The target is an AsnC family transcriptional regulator from Gammaproteobacteria, and the sequence shown may be only one domain of it.

Target sequence: MSGVSAVVLIKAETGLVNELAQQLARLPGVTEVFSVAGRYDLVALVRVRENEDLAEVISHQIRKLEGVIGTETLIAFRVYTKEQLAAVVDVD
Starting binder sequence: SKKERLFEKLDEFRAAHANYMRNRDTKDGSRALLALGFAALDYRDEAAKLGLTDEFLGITAIQ

Structure prediction before any mutation:
Amino acid sequence: MSGVSAVVLIKAETGLVNELAQQLARLPGVTEVFSVAGRYDLVALVRVRENEDLAEVISHQIRKLEGVIGTETLIAFRVYTKEQLAAVVDVD
Amino acid sequence: SKKERLFEKLDEFRAAHANYMRNRDTKDGSRALLALGFAALDYRDEAAKLGLTDEFLGITAIQ
């Protein structure tokens, strides 16, 4: 395991998206920043050494930036089989 | 149906996850991770229509 990767989804104040993207790209652990369409404005890809670094450092640093309205960080993906999901959805 | 759509999004999520795991240490890793993130959101959206939460789905989210 070469580190912890996360997808940080960011809603930004209108008019500040480009400036925010540049500021995000300068943060330690942020590897790429994408402008996106839909319910979020930016996505920051983050790679850090440990989970504590991810949740504490990056989330706090991102939240301090001007123009951040909201964030959501996806940090773990467990993949179920169709059989596993069907067993839960079909149970009443 | 909601159940059929949920399984369609599960398939897309599983494919994106497999692609990310294959490519995460290559030059394609960042794009694969981005695609996985959006596939996870789509899957979560369909699951929410059936009352399933992030913990059930194996997606860890922090606000």

Every structure and every outcome here came out of a computer; none was measured at the bench.

The first variant carried two substitutions in a binder loop, L52V and L57N. In the starting design, the binder's L52 packed against the target's V89, while L57 only grazed the target's R78 and Y80. After L52V and L57N, the binder was predicted to hold on to the target more loosely than the starting design did. The model did not settle on a trustworthy placement, so no new contacts can be read. The shorter V52 or the polar N57 may have cost greasy contact, but the pair cannot say which. The starting design stayed the running best.

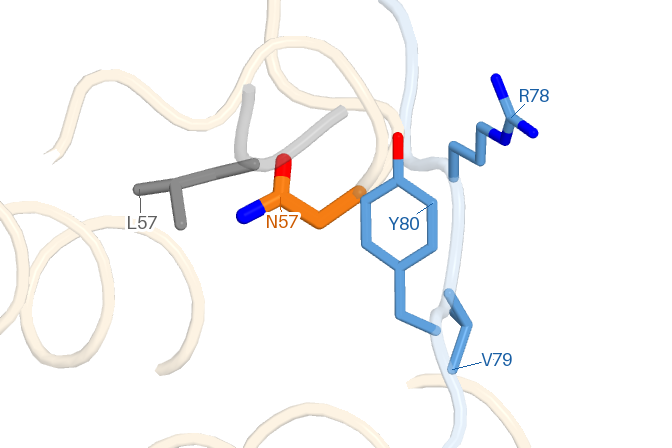
Close-up of L57N, laid onto the earlier design's pose, with the old side chain in gray, the new one in orange and the target's R78, V79 and Y80 in blue. Dashes in these pictures mark polar contacts in a single prediction; the description keeps to bonds found in a majority of the models.

Next came Y20L, L52I and L57V together. On the binder's first helix, Y20 lightly touched the target's S5; L52 and L57 sat as before, against V89 and beside R78 and Y80. Here is the call for the trio: predicted binding was down. Again there was no reliable pose to inspect. All three new residues were hydrophobic, so lost greasiness is not an obvious culprit, and the result stays unexplained. The running best did not change.

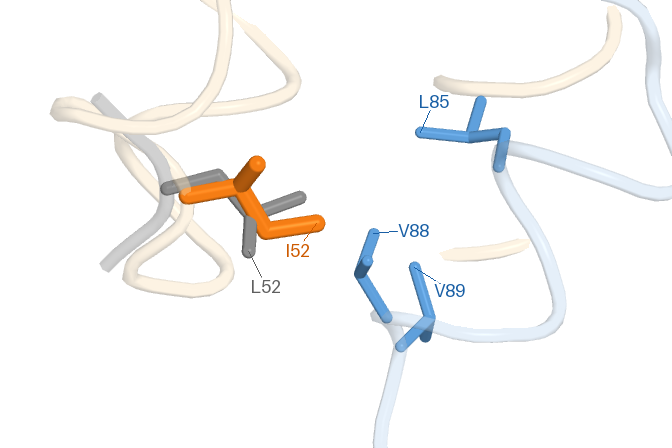
Close-up of L52I, with the target's L85, V88 and V89.

The next variant had a single substitution, D28N, at the start of the binder's second helix. D28 had no steady contact with the target. D28N and its predicted consequence for complex formation: no real difference. N28 touched nothing steadily either, so removing a charge there probably mattered little because the site faced no partner. The starting design was kept.

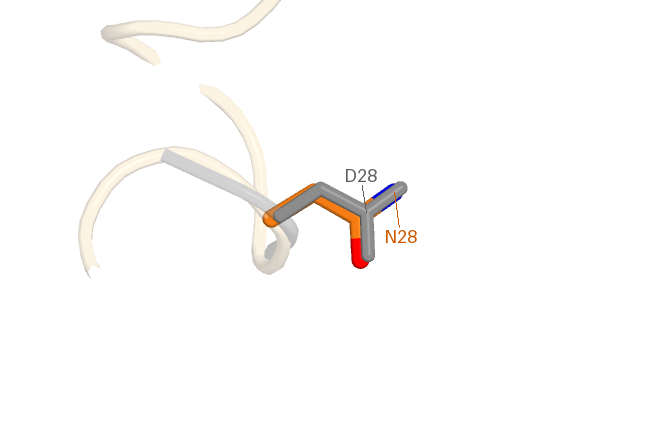
Close-up of D28N, where no target residue is close enough to be drawn.

Then F7V, D11N and F56W were combined. On helix 1 of the binder, F7 packed against the target's K82, L85 and A86, and D11 formed a salt bridge with K82. In the loop, F56 lay against V88. Together, the three substitutions made predicted binding weaker. No confident complex emerged. One plausible cost was D11N, since asparagine has no charge to pair with the target's lysine, but nothing here isolates it. The running best stood.

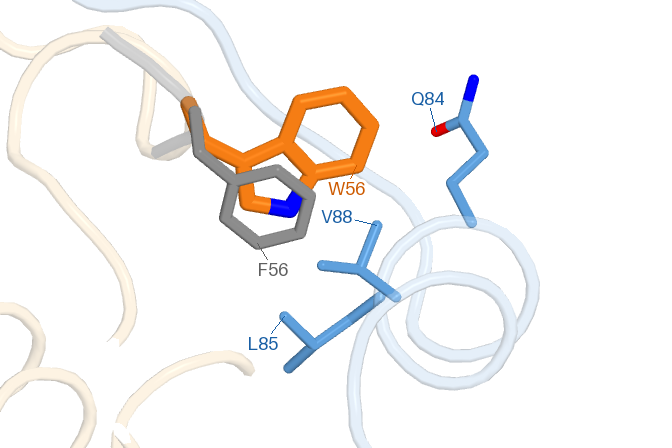
Close-up of F56W, with the target's Q84, L85 and V88.

L33Q and Y43W followed, both on the binder's second helix. L33 was buried against the target's V7 and L45; Y43 packed on L85. L33Q and Y43W on the binder: binding was predicted to be down against the running best. The pose was too uncertain to read. Polar glutamine probably suited the greasy V7 and L45 poorly, though Y43W could share the blame. Neither was carried forward.

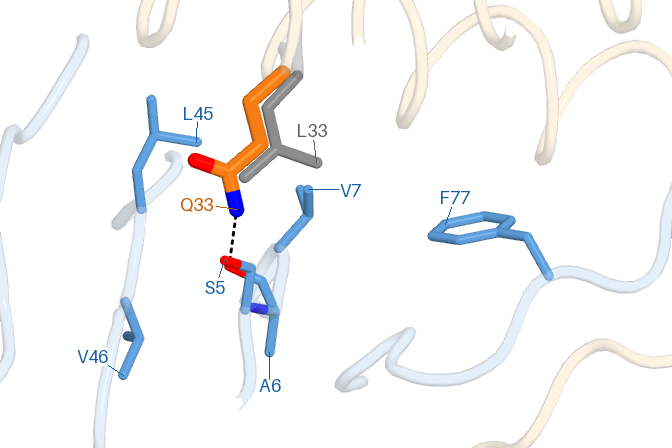
Close-up of L33Q, with the target's S5, A6, V7, L45, V46 and F77.

Now a lone substitution on helix 1, L10F. L10 packed on the target's K82 and L85. The binder bearing L10F was predicted to stick to the target far better than the running best. F10 still covered K82 and L85, and now reached Y80 and T81 too. The larger aromatic ring likely offered more surface to this patch. L10F became part of the running best.

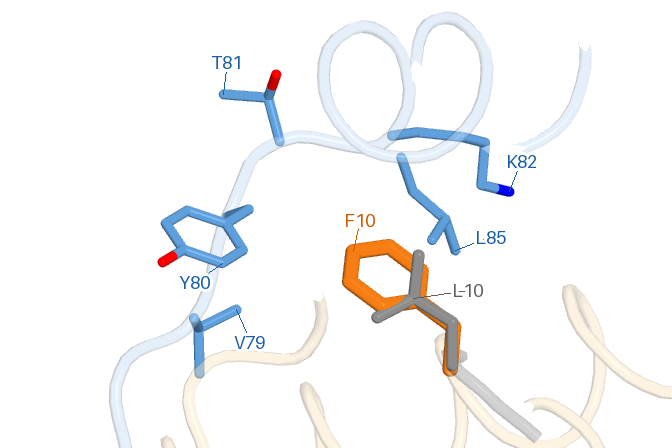
Close-up of L10F, with the target's V79, Y80, T81, K82 and L85.

With F10 in place, the next variant brought R14Y and H17Y, one helical turn apart. The binder's R14 packed on the target's V79 but sat close to K82, another positive charge. H17 packed on F77 and V79. After R14Y and H17Y, the binder was predicted to hold on much more loosely than the running best. Both tyrosines kept the packing, so the local contacts don't explain the drop. Elsewhere, the binder's D25 lost its salt bridge with the target's R47, which may have contributed. The running best kept R14 and H17.

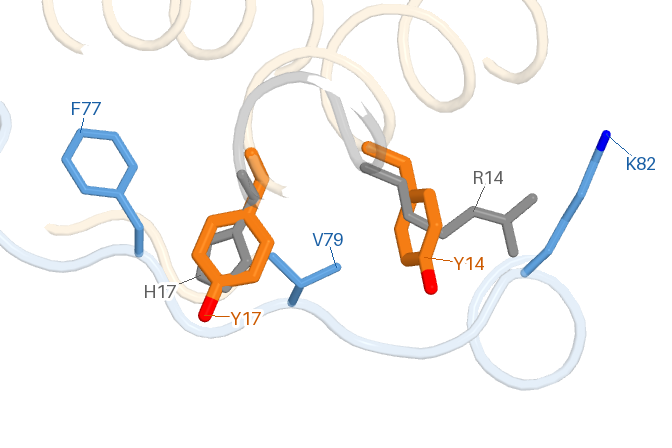
Close-up of H17Y and R14Y, with the target's F77, V79 and K82.

K3Y, L34D and A40I came next. K3 packed on the target's V89 and made a salt bridge with D90. On helix 2, L34 packed on F34 and V43, and A40 on F77. The call for this set: predicted binding was far down. There was no dependable pose. A charged aspartate facing the hydrophobic F34 and V43 was a likely problem, though only one of three candidates. All three were dropped.

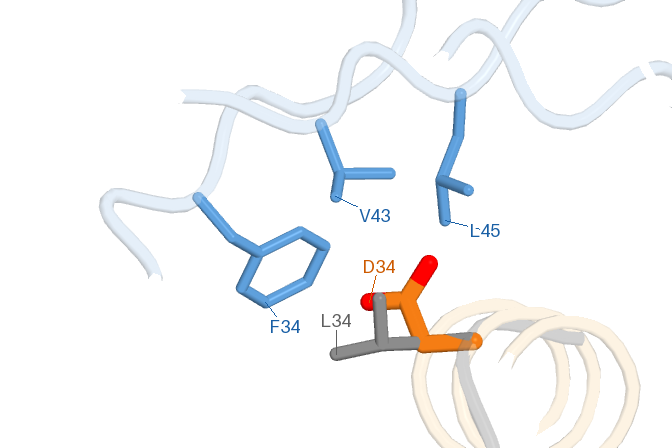
Close-up of L34D, laid onto the earlier design's pose, with the target's F34, V43 and L45.

Another trio followed: F7L, L41Q and D45S. F7 packed on the target's K82, L85 and A86; L41 on L9, Y40 and L74; and D45 formed a salt bridge with R39. The predicted consequence for complex formation with the target: a loss. L7 kept only L85. Q41 swapped its packing on Y40 for a hydrogen bond, while S45 had no steady contact. Losing the charge pair with R39 may have hurt, but the substitutions were not separated. The running best was unchanged.

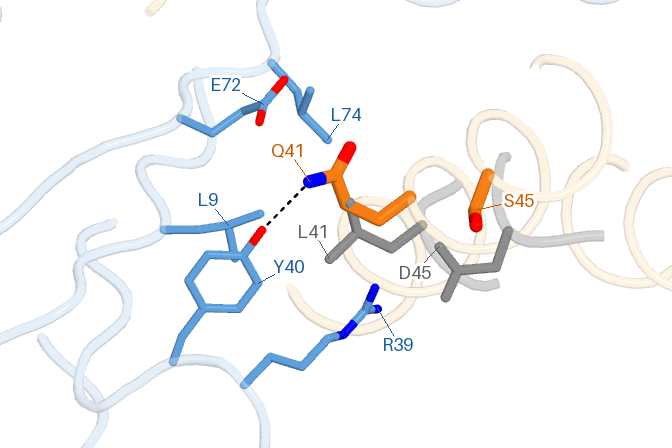
Close-up of L41Q and D45S, with the target's L9, R39, Y40, E72 and L74.

Then R14K, G37A and L57V. R14 still packed on V79 near the like-charged K82, G37 on helix 2 brushed the target's V7 and L74, and L57 skimmed R78 and Y80. Together these substitutions made predicted binding stronger. K14 kept V79 and was no longer noted close to K82; A37 now packed on V7; V57 still only skimmed its neighbors. Less charge repulsion or the added methyl group on A37 could have helped, and the variant can't split the credit. All three joined the running best.

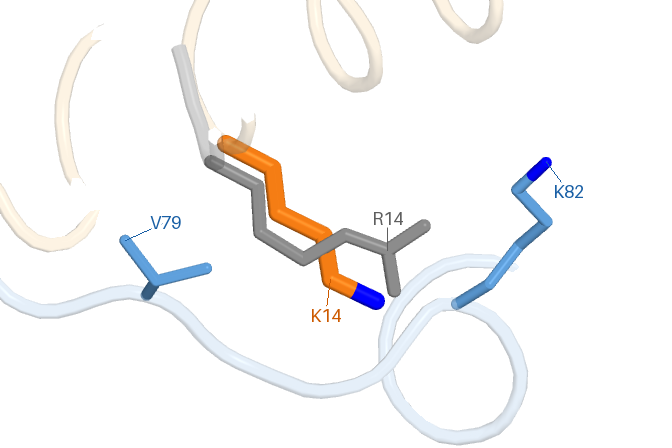
Close-up of R14K, with the target's V79 and K82.

Back to a single substitution: L36E, in the middle of helix 2, where L36 packed on the target's F77. L36E on the binder: predicted binding was down against the running best. E36 still lay against F77, but the binder's H17 lost its packing on that same phenylalanine, and F13 lost R78. A negative charge was probably a poor match for an aromatic, greasy surface. L36 stayed.

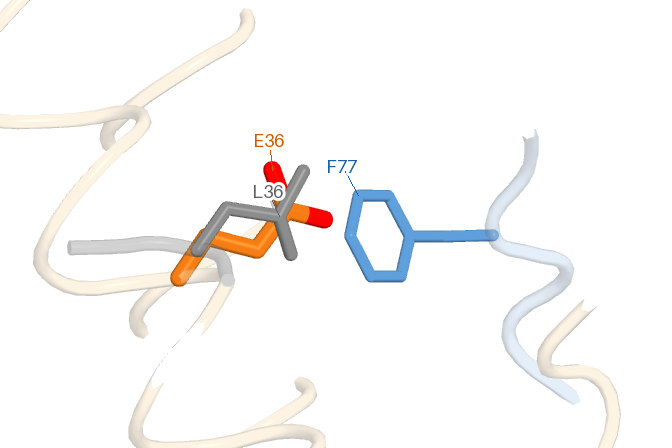
Close-up of L36E, with the target's F77.

A40V was also tested alone. A40 sat on helix 2 against the target's F77. The binder bearing A40V was predicted to stick far worse than the running best. V40 still packed on F77, but the binder's F13 lost its contacts with F77 and R78, and F10 lost V79. The extra bulk may have crowded this spot and disturbed its neighbors. Alanine was retained.

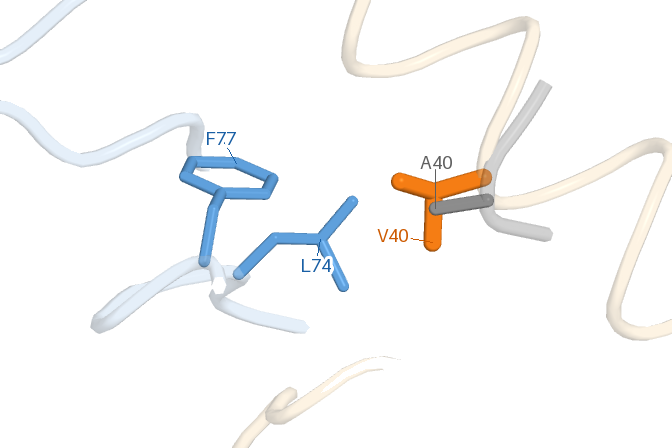
Close-up of A40V, with the target's L74 and F77.

F7M, F13M and Y20R came as a set on helix 1. F7 packed on K82, L85 and A86; F13 on F77, R78 and V79; Y20 just touched S5. After these substitutions, the binder was predicted to hold on far more loosely than the running best. M7 lost A86, M13 only grazed V79, and R20 found no steady contact. Methionine lacks an aromatic ring, which may have mattered most at 13, where the most contact disappeared. The running best kept all three original residues.

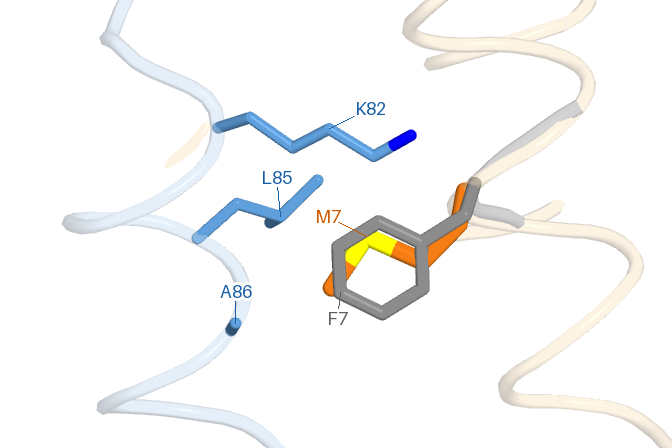
Close-up of F7M, with the target's K82, L85 and A86.

Next, A47G and F56Q. A47, near the end of helix 2, had no steady target contact; F56 packed on V88. The call for A47G and F56Q: predicted binding was up. G47 still touched nothing steadily, and Q56 made only light contact with Y80, L85 and V88. These contacts don't explain the gain, and its source within the pair is unknown. Both substitutions were carried forward.

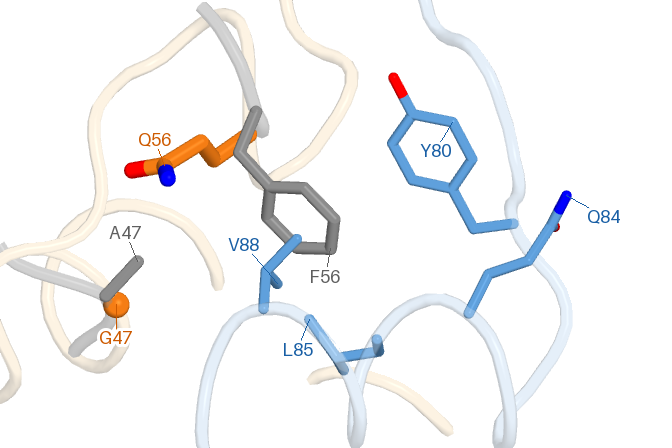
Close-up of F56Q and A47G, with the target's Y80, Q84, L85 and V88.

The following variant held F10Y, A40R and Q56I. F10 packed on the target's V79, Y80, K82 and L85; A40 on F77; and Q56 lightly touched Y80, L85 and V88. The predicted consequence for complex formation: a large loss. Yet Y10 and R40 each gained hydrogen bonds to the target's backbone, and I56 packed on V88. New contacts evidently did not guarantee a gain. Bulk at 40 is a fair suspect, given A40V, but three changes came together. None was kept.

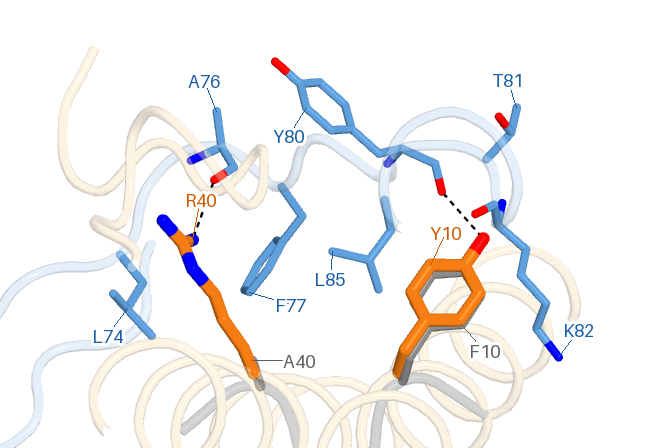
Close-up of F10Y and A40R, with the target's L74, A76, F77, Y80, T81, K82 and L85.

L6I and T60G were paired next. L6 packed on the target's L85. T60, on the binder's short strand, packed on I75 and A76 and paired with them backbone to backbone. L6I with T60G made predicted binding much weaker. I6 shifted to V89, while G60 kept the backbone pairing but lost the packing. Glycine has no side chain to cover I75 and A76, a likely part of the cost, though L6I can't be cleared. The running best held.

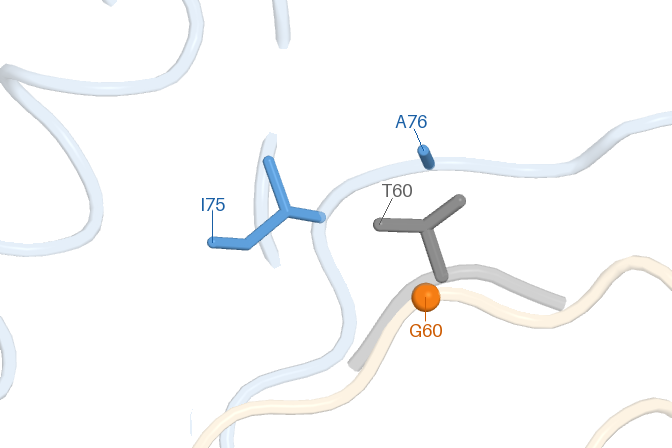
Close-up of T60G, with the target's I75 and A76.

G58E was a single loop substitution. G58 shared a backbone-to-backbone hydrogen bond with the target's R78. G58E on the binder: binding was predicted to be far down against the running best. E58 kept that bond, packed on R78 and Y80, and added a hydrogen bond to Y80. Its own contacts therefore don't explain the loss. Nearby, the binder's H17 let go of F77, so the larger side chain may have disturbed the surrounding fit. G58 remained.

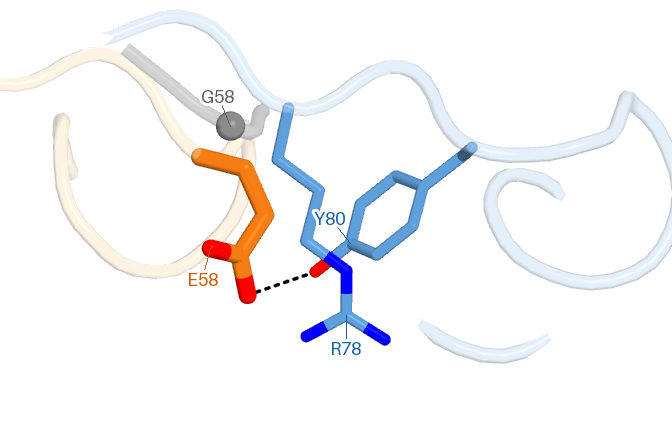
Close-up of G58E, with the target's R78 and Y80.

K14R and L34P then came together. K14 packed on V79, and L34 on F34 and V43. The binder bearing both was predicted to stick to the target far worse than the running best. Both new residues kept those contacts, but H17 lost its hydrogen bond to the backbone of the target's F77. Proline fits poorly inside a helix, so L34P is a reasonable suspect, though not an isolated one. Neither substitution was adopted.

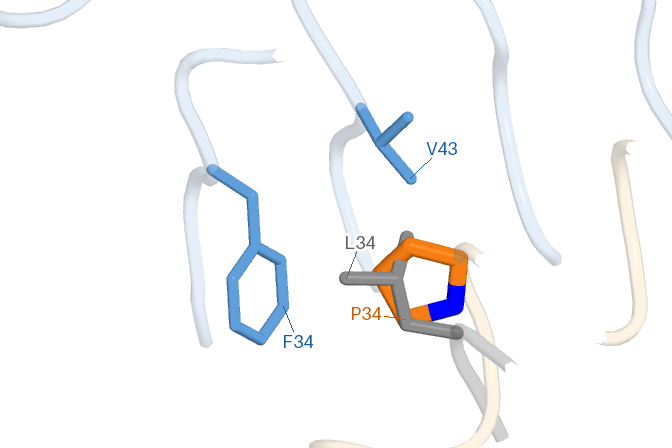
Close-up of L34P, with the target's F34 and V43.

That left the design with L10F, R14K, G37A, A47G, F56Q and L57V as the overall best, predicted to bind far better than the start, with a confidently modelled interface.

Final binder sequence: SKKERLFEKFDEFKAAHANYMRNRDTKDGSRALLALAFAALDYRDEGAKLGLTDEQVGITAIQ

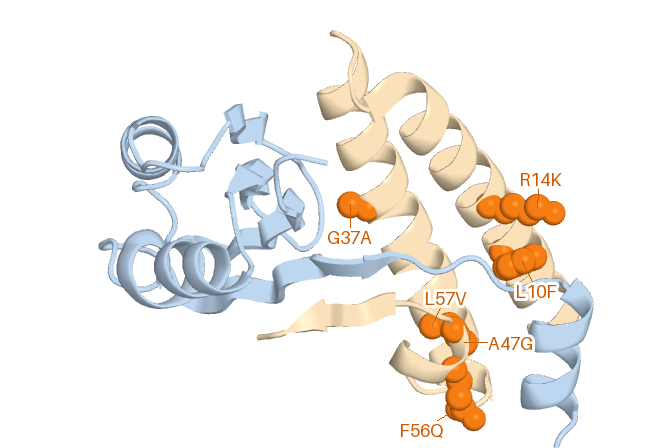
The whole final complex, with the target in pale blue, the binder in pale orange and the side chains that differ from the start as orange spheres.

So what does this target want from a binder? The clearest lessons come from substitutions tested alone. The predictions favor phenylalanine at 10, over the target's V79 to L85 stretch; a small alanine at 40 and a greasy leucine at 36, both against F77; and glycine at 58, beside R78. They argue against bulk at 40, charge at 36 and glutamate at 58.

Other lessons are softer, because the changes came in groups. Hydrophobic residues look right at 33, 34 and 41, facing the target's greasy strands, and phenylalanine at 7 and 13; every replacement tried there sat in a losing variant. The same goes for T60 against I75 and A76. Charge pairs also look worth keeping: K3 with D90, D11 with K82, and D45 with R39. Lysine at 14 and alanine at 37 arrived in a winning group, as did glutamine at 56, but their separate worth is unknown. Position 28, which faces nothing, tolerated the one change tried.

Above all, count contacts with caution: several variants gained them and were still predicted to bind far worse.